Reading the edits to a minibinder against a VOC family protein

The starting design is a helical minibinder of 64 residues that rests its first and third helices against strands and loops of its target, a VOC family protein from Sphingobacterium.

The target sequence is: MIKLRIKTNDDREFKEAVKWFEVAFNSPAYITEPDYTCFTLGGYELALYPEKDEVLEKPRTNMAYVGVKDISTIFNRLISMGANVVQKPFVLGGQIMIARVRDPFGHILCLIDDPSYT

The starting design is: SIYREELQRLFEKYYSLIMHSSDPQKLFREFLKKGERIVRESGREEIRQLYRSMVPILRRLANR

Backbone model:
């Protein structure tokens, strides 16, 4: 599971970040062990955690994969919600499309539209 | 670029093979070996990034 840091120690700011993801992907967060705020988006899992300063060394992870349907609509919605374009939707291969945005919190979200994965 | 087309053709081939295989993990490993060769031969960052976009998709497919 990919873990994305939200640079805050303020609970309100963290909840606002969680809400951004819930609205952006029309998907509720859930809590899992040990105490992560998580999403499962089109078969891809990610977690958010609040931390103003890096506490533990871990692999540099500012990227997450997100499964979507109708990638053009989702891509445009994310931009309207404050994300920035990194890579416009394009055909990766076969029927699979991919796009990348930078979310308002500094992460790269790689949107994957795979019609064969319900 | 000829490397882009070669890599995309490899991806399409292995997506189909892995989807219909009784041993998808073996096919995923074959894709990795061949894809890494294409990336190395190209020497181009754009080809490396394209390959890196394909790997997690096929890994998930192979693990289903």
């Amino acid at each position: 599971m990919i873990k994305l840091r939200i640079k805050t120690n303020d609970d309100r700011e963290f909840k606002e970040a969680v809400k951004w993801f819930e609205v952006a992907f029309n998907s509720p967060a859930y809590i899992t062990e040990p105490d992560y705020t998580c999403f499962t988006l089109g078969g891809y899992e990610l977690a958010l955690y609040p931390e103003k300063d890096e506490v533990l060394e871990k692999p540099r992870t500012n990227m997450a994969y997100v499964g979507v349907k109708d990638i053009s609509t989702i891509f445009n919605r994310l931009i309207s919600m404050g994300a920035n374009v990194v890579q416009k939707p394009f055909v990766l291969g076969g029927q699979i499309m991919i796009a990348r945005v930078r979310d308002p919190f500094g992460h790269i979200l790689c949107l994957i539209d795979d019609p064969s994965y319900t | 670029s000829i490397y882009r087309e070669e890599l995309q053709r490899l991806f399409e081939k292995y997506y189909s093979l892995i989807m219909h295989s009784s041993d998808p993990q073996k096919l995923f490993r074959e894709f990795l070996k061949k894809g890494e060769r294409i990336v190395r031969e190209s020497g181009r960052e754009e080809i490396r990034q394209l390959y890196r976009s394909m790997v997690p998709i096929l890994r998930r497919l192979a693990n289903r």

On the binder's first helix, F11 lies against target L92, G93 and I96, while Q8, E12 and Y15 make hydrogen bonds. On the third, L50, S53 and M54 gather around target L92, P56 meets target Y65, I57 covers target I96 and I112, and R60 reaches target Y44 and Y117.

All structures and binding changes here are computed, with nothing measured in the lab. Each round is built on and compared with the working design, meaning the best so far. Residues belong to the binder unless marked as the target's.

Does M54W/P56T help or hurt? It hurts predicted binding. M54 originally touches target L92 and P56 touches target Y65, but the variant cannot be placed reliably, so its contacts are unknown. Tryptophan may be too bulky at 54, though either edit could be responsible. The starting design stays as the working design.

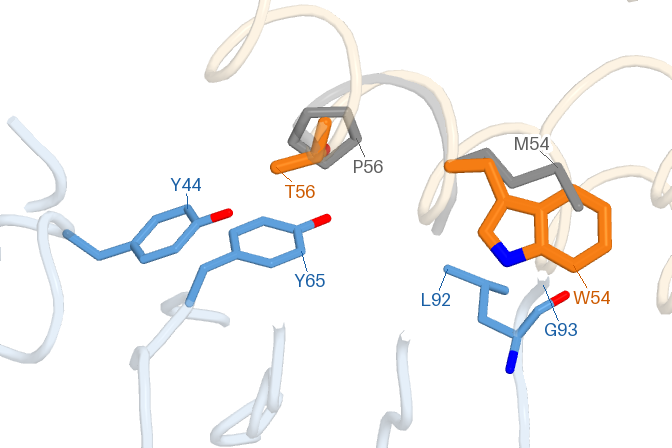
M54W/P56T is laid onto the earlier pose, with old side chains in gray, new ones in orange, and target Y44, Y65, L92 and G93 in blue. In every panel, a dashed line is a polar contact in that particular model; only those that persist from model to model count as bonds in the text.

If only variants that improve binding are worth keeping, does F11L/M54F qualify? It doesn't; predicted binding goes down. Both original side chains lean on target L92, and F11 also covers target G93 and I96. The replacements are still hydrophobic, which suggests that shape matters here, but with no trustworthy pose and two simultaneous edits, the cause stays open.

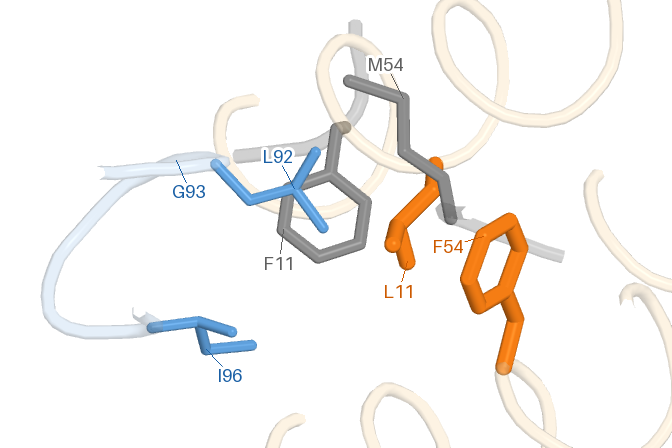
F11L/M54F is shown beside target L92, G93 and I96.

Is P56V favourable or unfavourable for binding? Strongly favourable, in the prediction. Valine sits against target Y65 as proline did, and Y15 gains contact with target S116. So small a change in contacts hardly explains the gain. One plausible reason is that valine restores the backbone hydrogen bond donor that proline lacks, steadying this part of the third helix. P56V joins the working design.

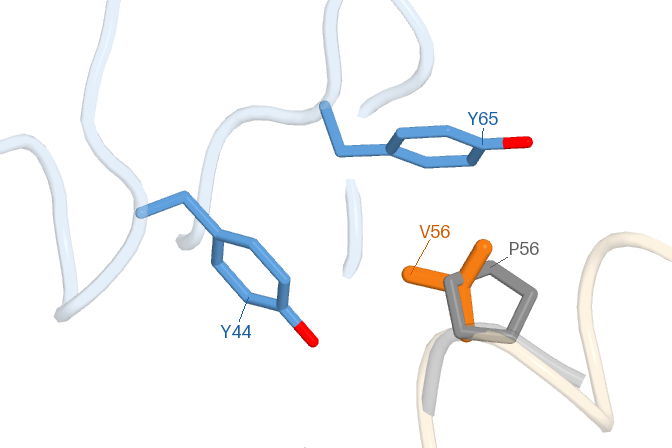
P56V is shown with target Y44 and Y65.

What is the impact of V56F on binding strength? Predicted strength decreases. The ring reaches target Y44 as well as Y65, and L50 gains contact with target L92. However, R60 loses its hydrogen bond to the backbone of target G42 and its contact with target G43. The larger side chain may disturb the arginine one helical turn away, so valine stays.

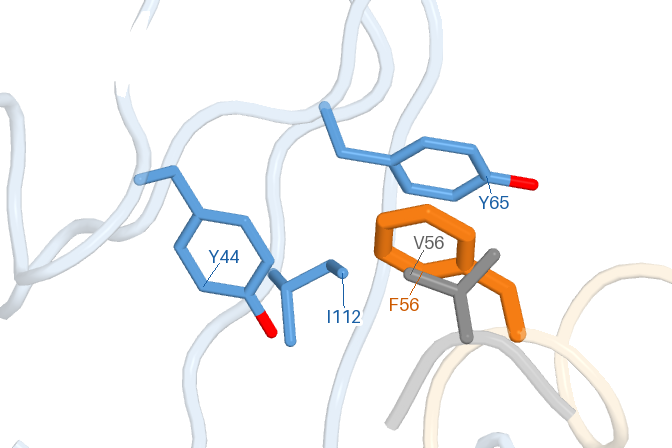
V56F is shown among target Y44, Y65 and I112.

What happens when the binder carries R52W? Predicted binding stays about level. On the third helix, R52 only grazes target Y65, whereas tryptophan lies against the target's own R60. Aromatic rings often pair well with arginine, but this pairing brings no clear benefit, and the edit is left behind.

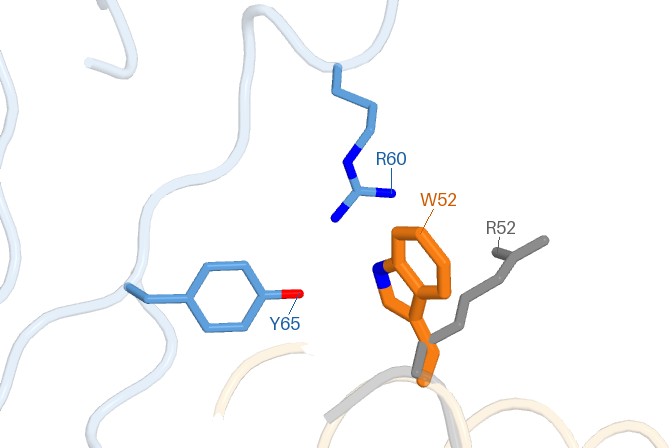
R52W is shown near the target's R60 and Y65.

Does M19A help or hurt? Neither, as far as predicted binding goes. M19, on the first helix, brushes target S116, and alanine brushes target I96 with the binder in a different pose. That shift complicates the comparison, but the long side chain seems to contribute little. The working design is unchanged.

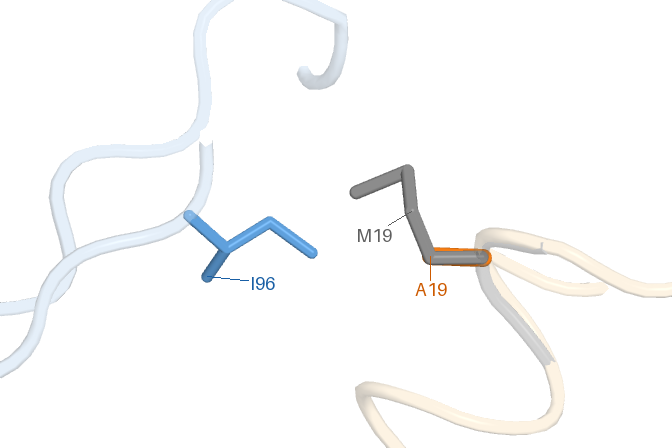
M19A is shown near target I96, with the old binder laid onto the new pose.

Does E12I/R60Y qualify as an improvement? It doesn't; predicted binding falls sharply. Isoleucine stays against target G93 and G94 but cannot make glutamate's hydrogen bond to the latter's backbone. R60 had touched target G43, Y44 and Y117 and hydrogen-bonded to target G42, Y44 and Y117, while tyrosine merely rests on target Y44. Losing that polar network is a likely cost, although this round cannot separate the two edits. Neither is kept.

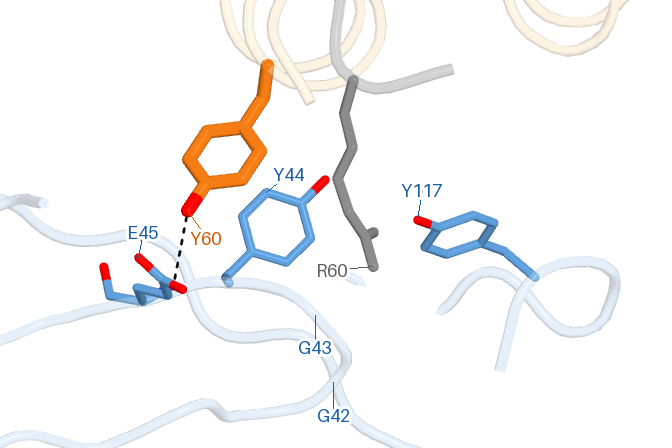
R60Y is shown with target G42, G43, Y44, E45 and Y117.

Is F11Y favourable or unfavourable? Strongly unfavourable for predicted binding. Phenylalanine spans target L92, G93 and I96, but tyrosine retains only the glycine. Nearby, Y15 trades its packing against target S116 for a hydrogen bond. The added hydroxyl probably suits this nonpolar patch poorly, since burying a polar group without a partner is costly. F11 stays.

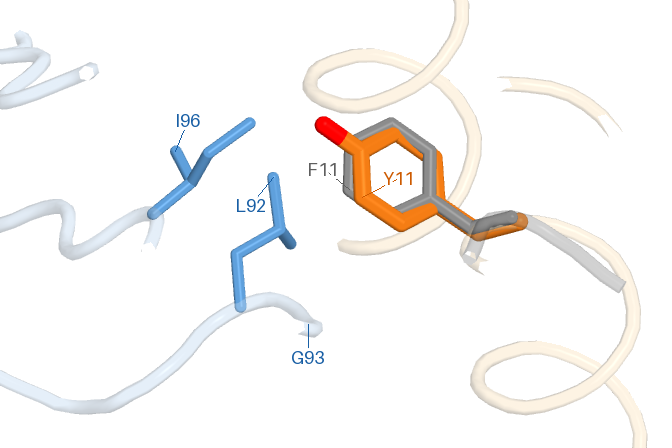
F11Y is shown against target L92, G93 and I96.

How does R60P affect binding strength? Computed strength decreases greatly. Proline holds no lasting contact with the target, so the arginine's links to target G42, G43, Y44 and Y117 disappear, and Y15 also stops packing against target D114 and S116. Proline may distort the helix as well, but both variants lacking R60 fare badly, which points to the value of its reach and hydrogen bonds. The arginine remains.

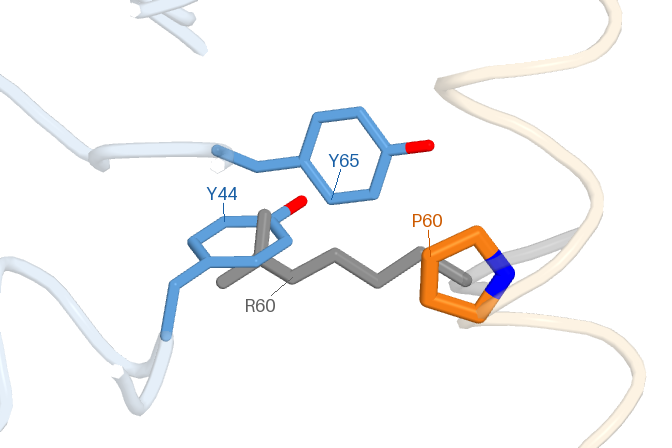
R60P is shown with target Y44 and Y65, with the old binder laid onto the new pose.

What happens when the binder carries E12V/R52Y? Predicted binding improves. Valine keeps glutamate's contact with target G93 but gives up target G94, hydrogen bond included. Tyrosine at 52 finds no stable partner, where arginine had skimmed target Y65. These contacts do not explain the gain, and neither edit can be credited alone. Both enter the working design.

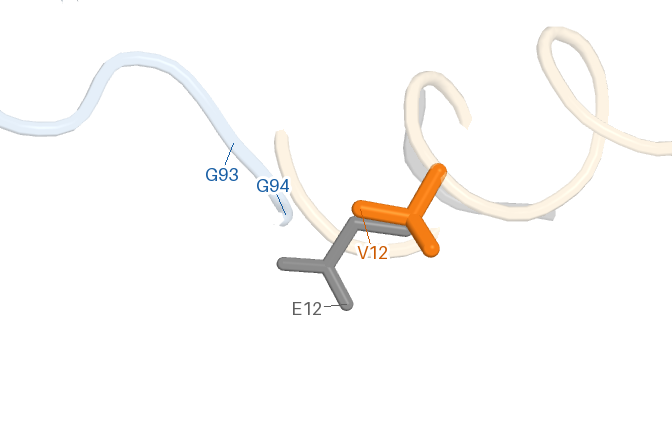
E12V is shown beside target G93 and G94.

Does S53P help or hurt? It helps predicted binding. Serine touched target L92 and hydrogen-bonded to target R100, whereas proline settles on target I98. The backbone of Q49 now bonds to target R100, L50 gains contact with target L92, and V56 reaches target Y44. The compact nonpolar ring may seat the third helix more snugly, a reminder that proline's effect in a helix depends on where it falls. S53P is carried forward.

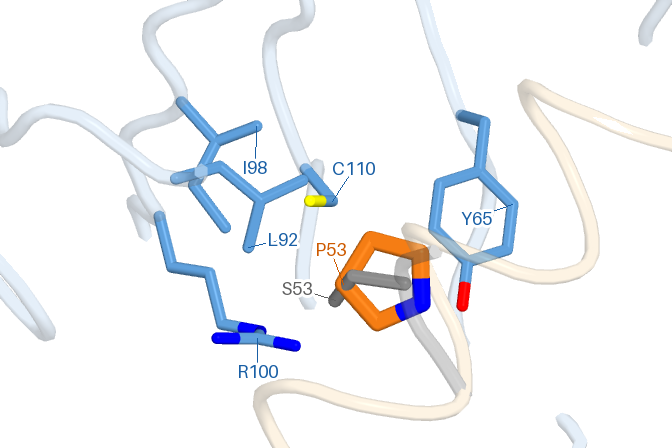
S53P is shown among target Y65, L92, I98, R100 and C110.

With room only for improvements, does S22R qualify? It doesn't; predicted binding is flat. Position 22 lies in a binder loop, where neither serine nor arginine consistently meets the target. The new charge presumably has nothing to pair with.

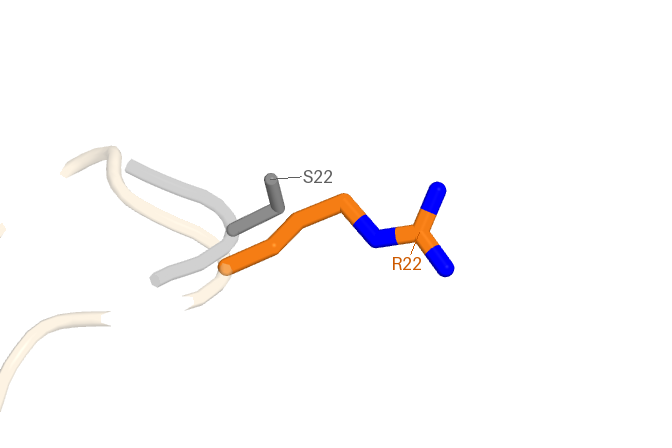
S22R is shown with no target residue close enough to draw.

Is Q8W favourable or unfavourable? Strongly unfavourable, by the prediction. In the working design, Q8 hydrogen-bonds to the backbone of target V91 and L92. Tryptophan loses those bonds and lies over target G93 and G94 instead. A glutamine amide can both donate and accept hydrogen bonds, which suits the exposed backbone of a strand, and a large ring apparently cannot compensate. Q8 is retained.

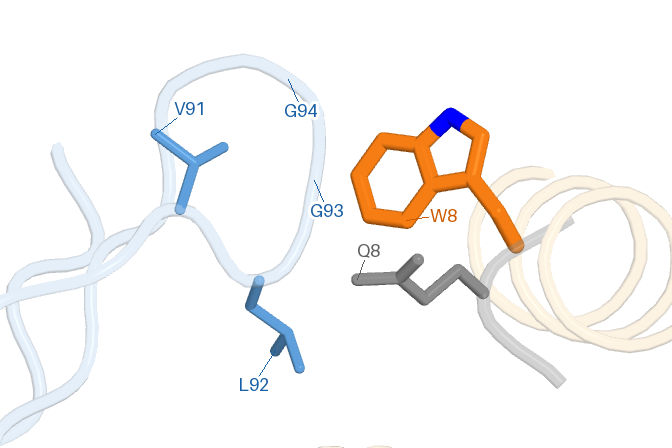
Q8W is shown along target V91, L92, G93 and G94.

What does E6A do to binding strength? Predicted strength is essentially unaffected. Although position 6 is on the first helix, neither glutamate nor alanine engages the target, and both suit a helix, so there is probably little to gain or lose. The edit is not kept.

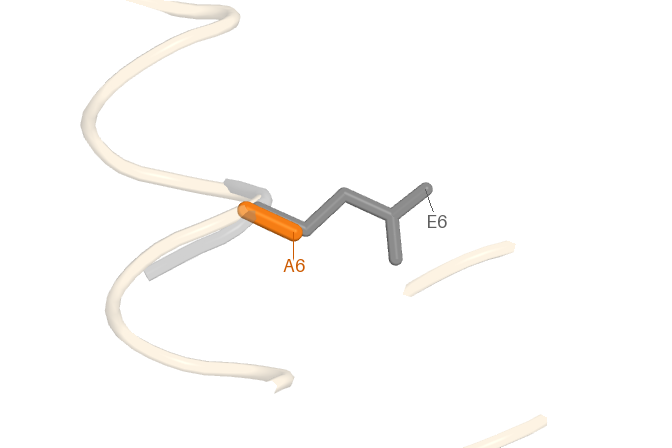
E6A is shown without target residues, as none lies near enough.

What happens when the binder carries M19L? Binding is expected to stay about level. Methionine's glancing contact with target S116 goes, and leucine makes no regular contact in its place. Together with the alanine variant, this suggests that position 19 is peripheral. The working design keeps methionine.

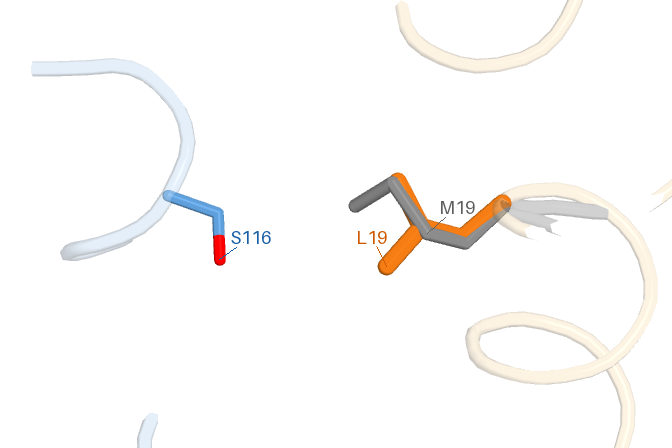
M19L is shown near target S116.

Does Y15H help or hurt? Neither, in the prediction. Tyrosine lies against target I96, D114 and S116 and hydrogen-bonds to the aspartate. Histidine still touches target I96 and bonds to both target D114 and S116. Either polar ring seems able to serve this boundary between nonpolar and polar surface, and tyrosine stays.

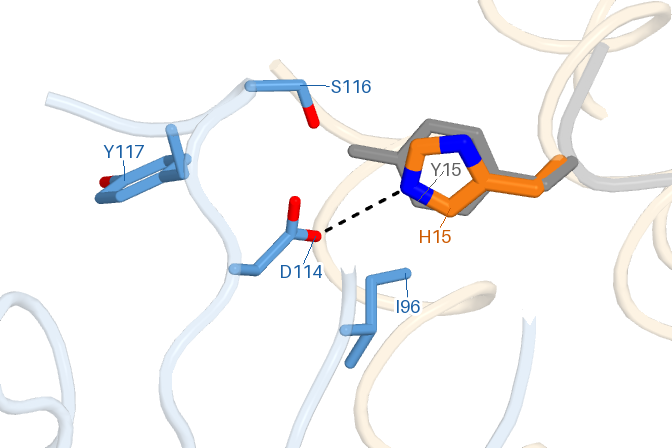
Y15H is shown with target I96, D114, S116 and Y117.

What is the impact of P53I on binding strength? Modelled strength decreases. Isoleucine keeps proline's contact with target I98 and adds target C110, but the Q49 backbone loses its bond to target R100, and L50 comes away from target L92. Both interactions arrived with proline, so its benefit may lie in how it positions the helix more than in being nonpolar. Proline is kept.

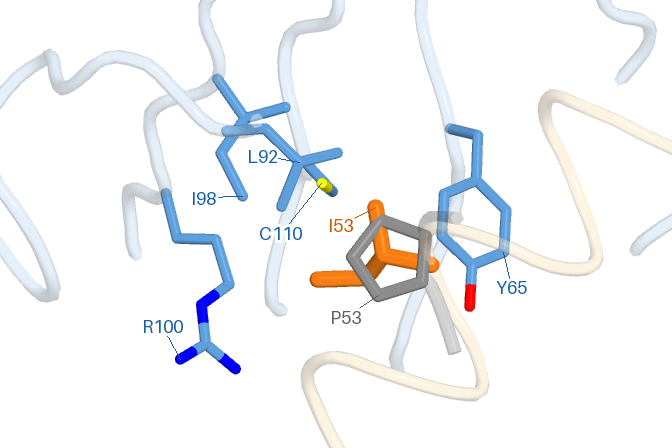
P53I is shown among target Y65, L92, I98, R100 and C110.

The best design of the series carries E12V/R52Y/S53P/P56V. It ranks far above the start in predicted binding, and its interface is modelled with confidence.

Its sequence is: SIYREELQRLFVKYYSLIMHSSDPQKLFREFLKKGERIVRESGREEIRQLYYPMVVILRRLANR

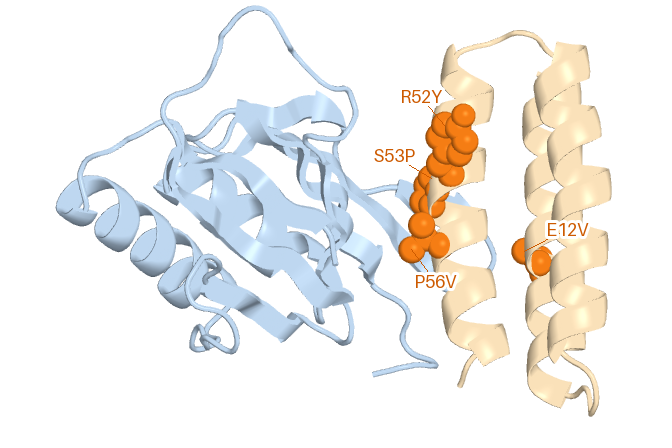
The whole final complex is shown with the target in pale blue, the binder in pale orange, and side chains that differ from the start as orange spheres.

So what does this target want from a binder? On the first helix, the predictions favour glutamine at 8 to bond with the backbone of target V91 and L92, phenylalanine at 11 to cover target L92, G93 and I96, and a polar ring, tyrosine or histidine, at 15 beside target D114. Valine at 12 and tyrosine at 52 are supported only as a pair.

On the third helix, they favour proline at 53 against target I98, a compact valine at 56 against target Y44 and Y65, and arginine at 60 reaching target G42, G43, Y44 and Y117. L50, M54 and I57 supply further nonpolar contact across target F90, L92, I96 and I112, though none is tested alone.

The predictions argue against tryptophan at 8, tyrosine at 11, isoleucine at 53, proline or phenylalanine at 56, and giving up the arginine at 60. Aromatic residues at 54 are suspect too, though they appear only in paired edits. The edits at 6, 19 and 22 change little. At 53 and 56, a bigger side chain touches more of the target yet lowers predicted binding, so an edit is best judged by what its neighbours lose as well as by what it gains.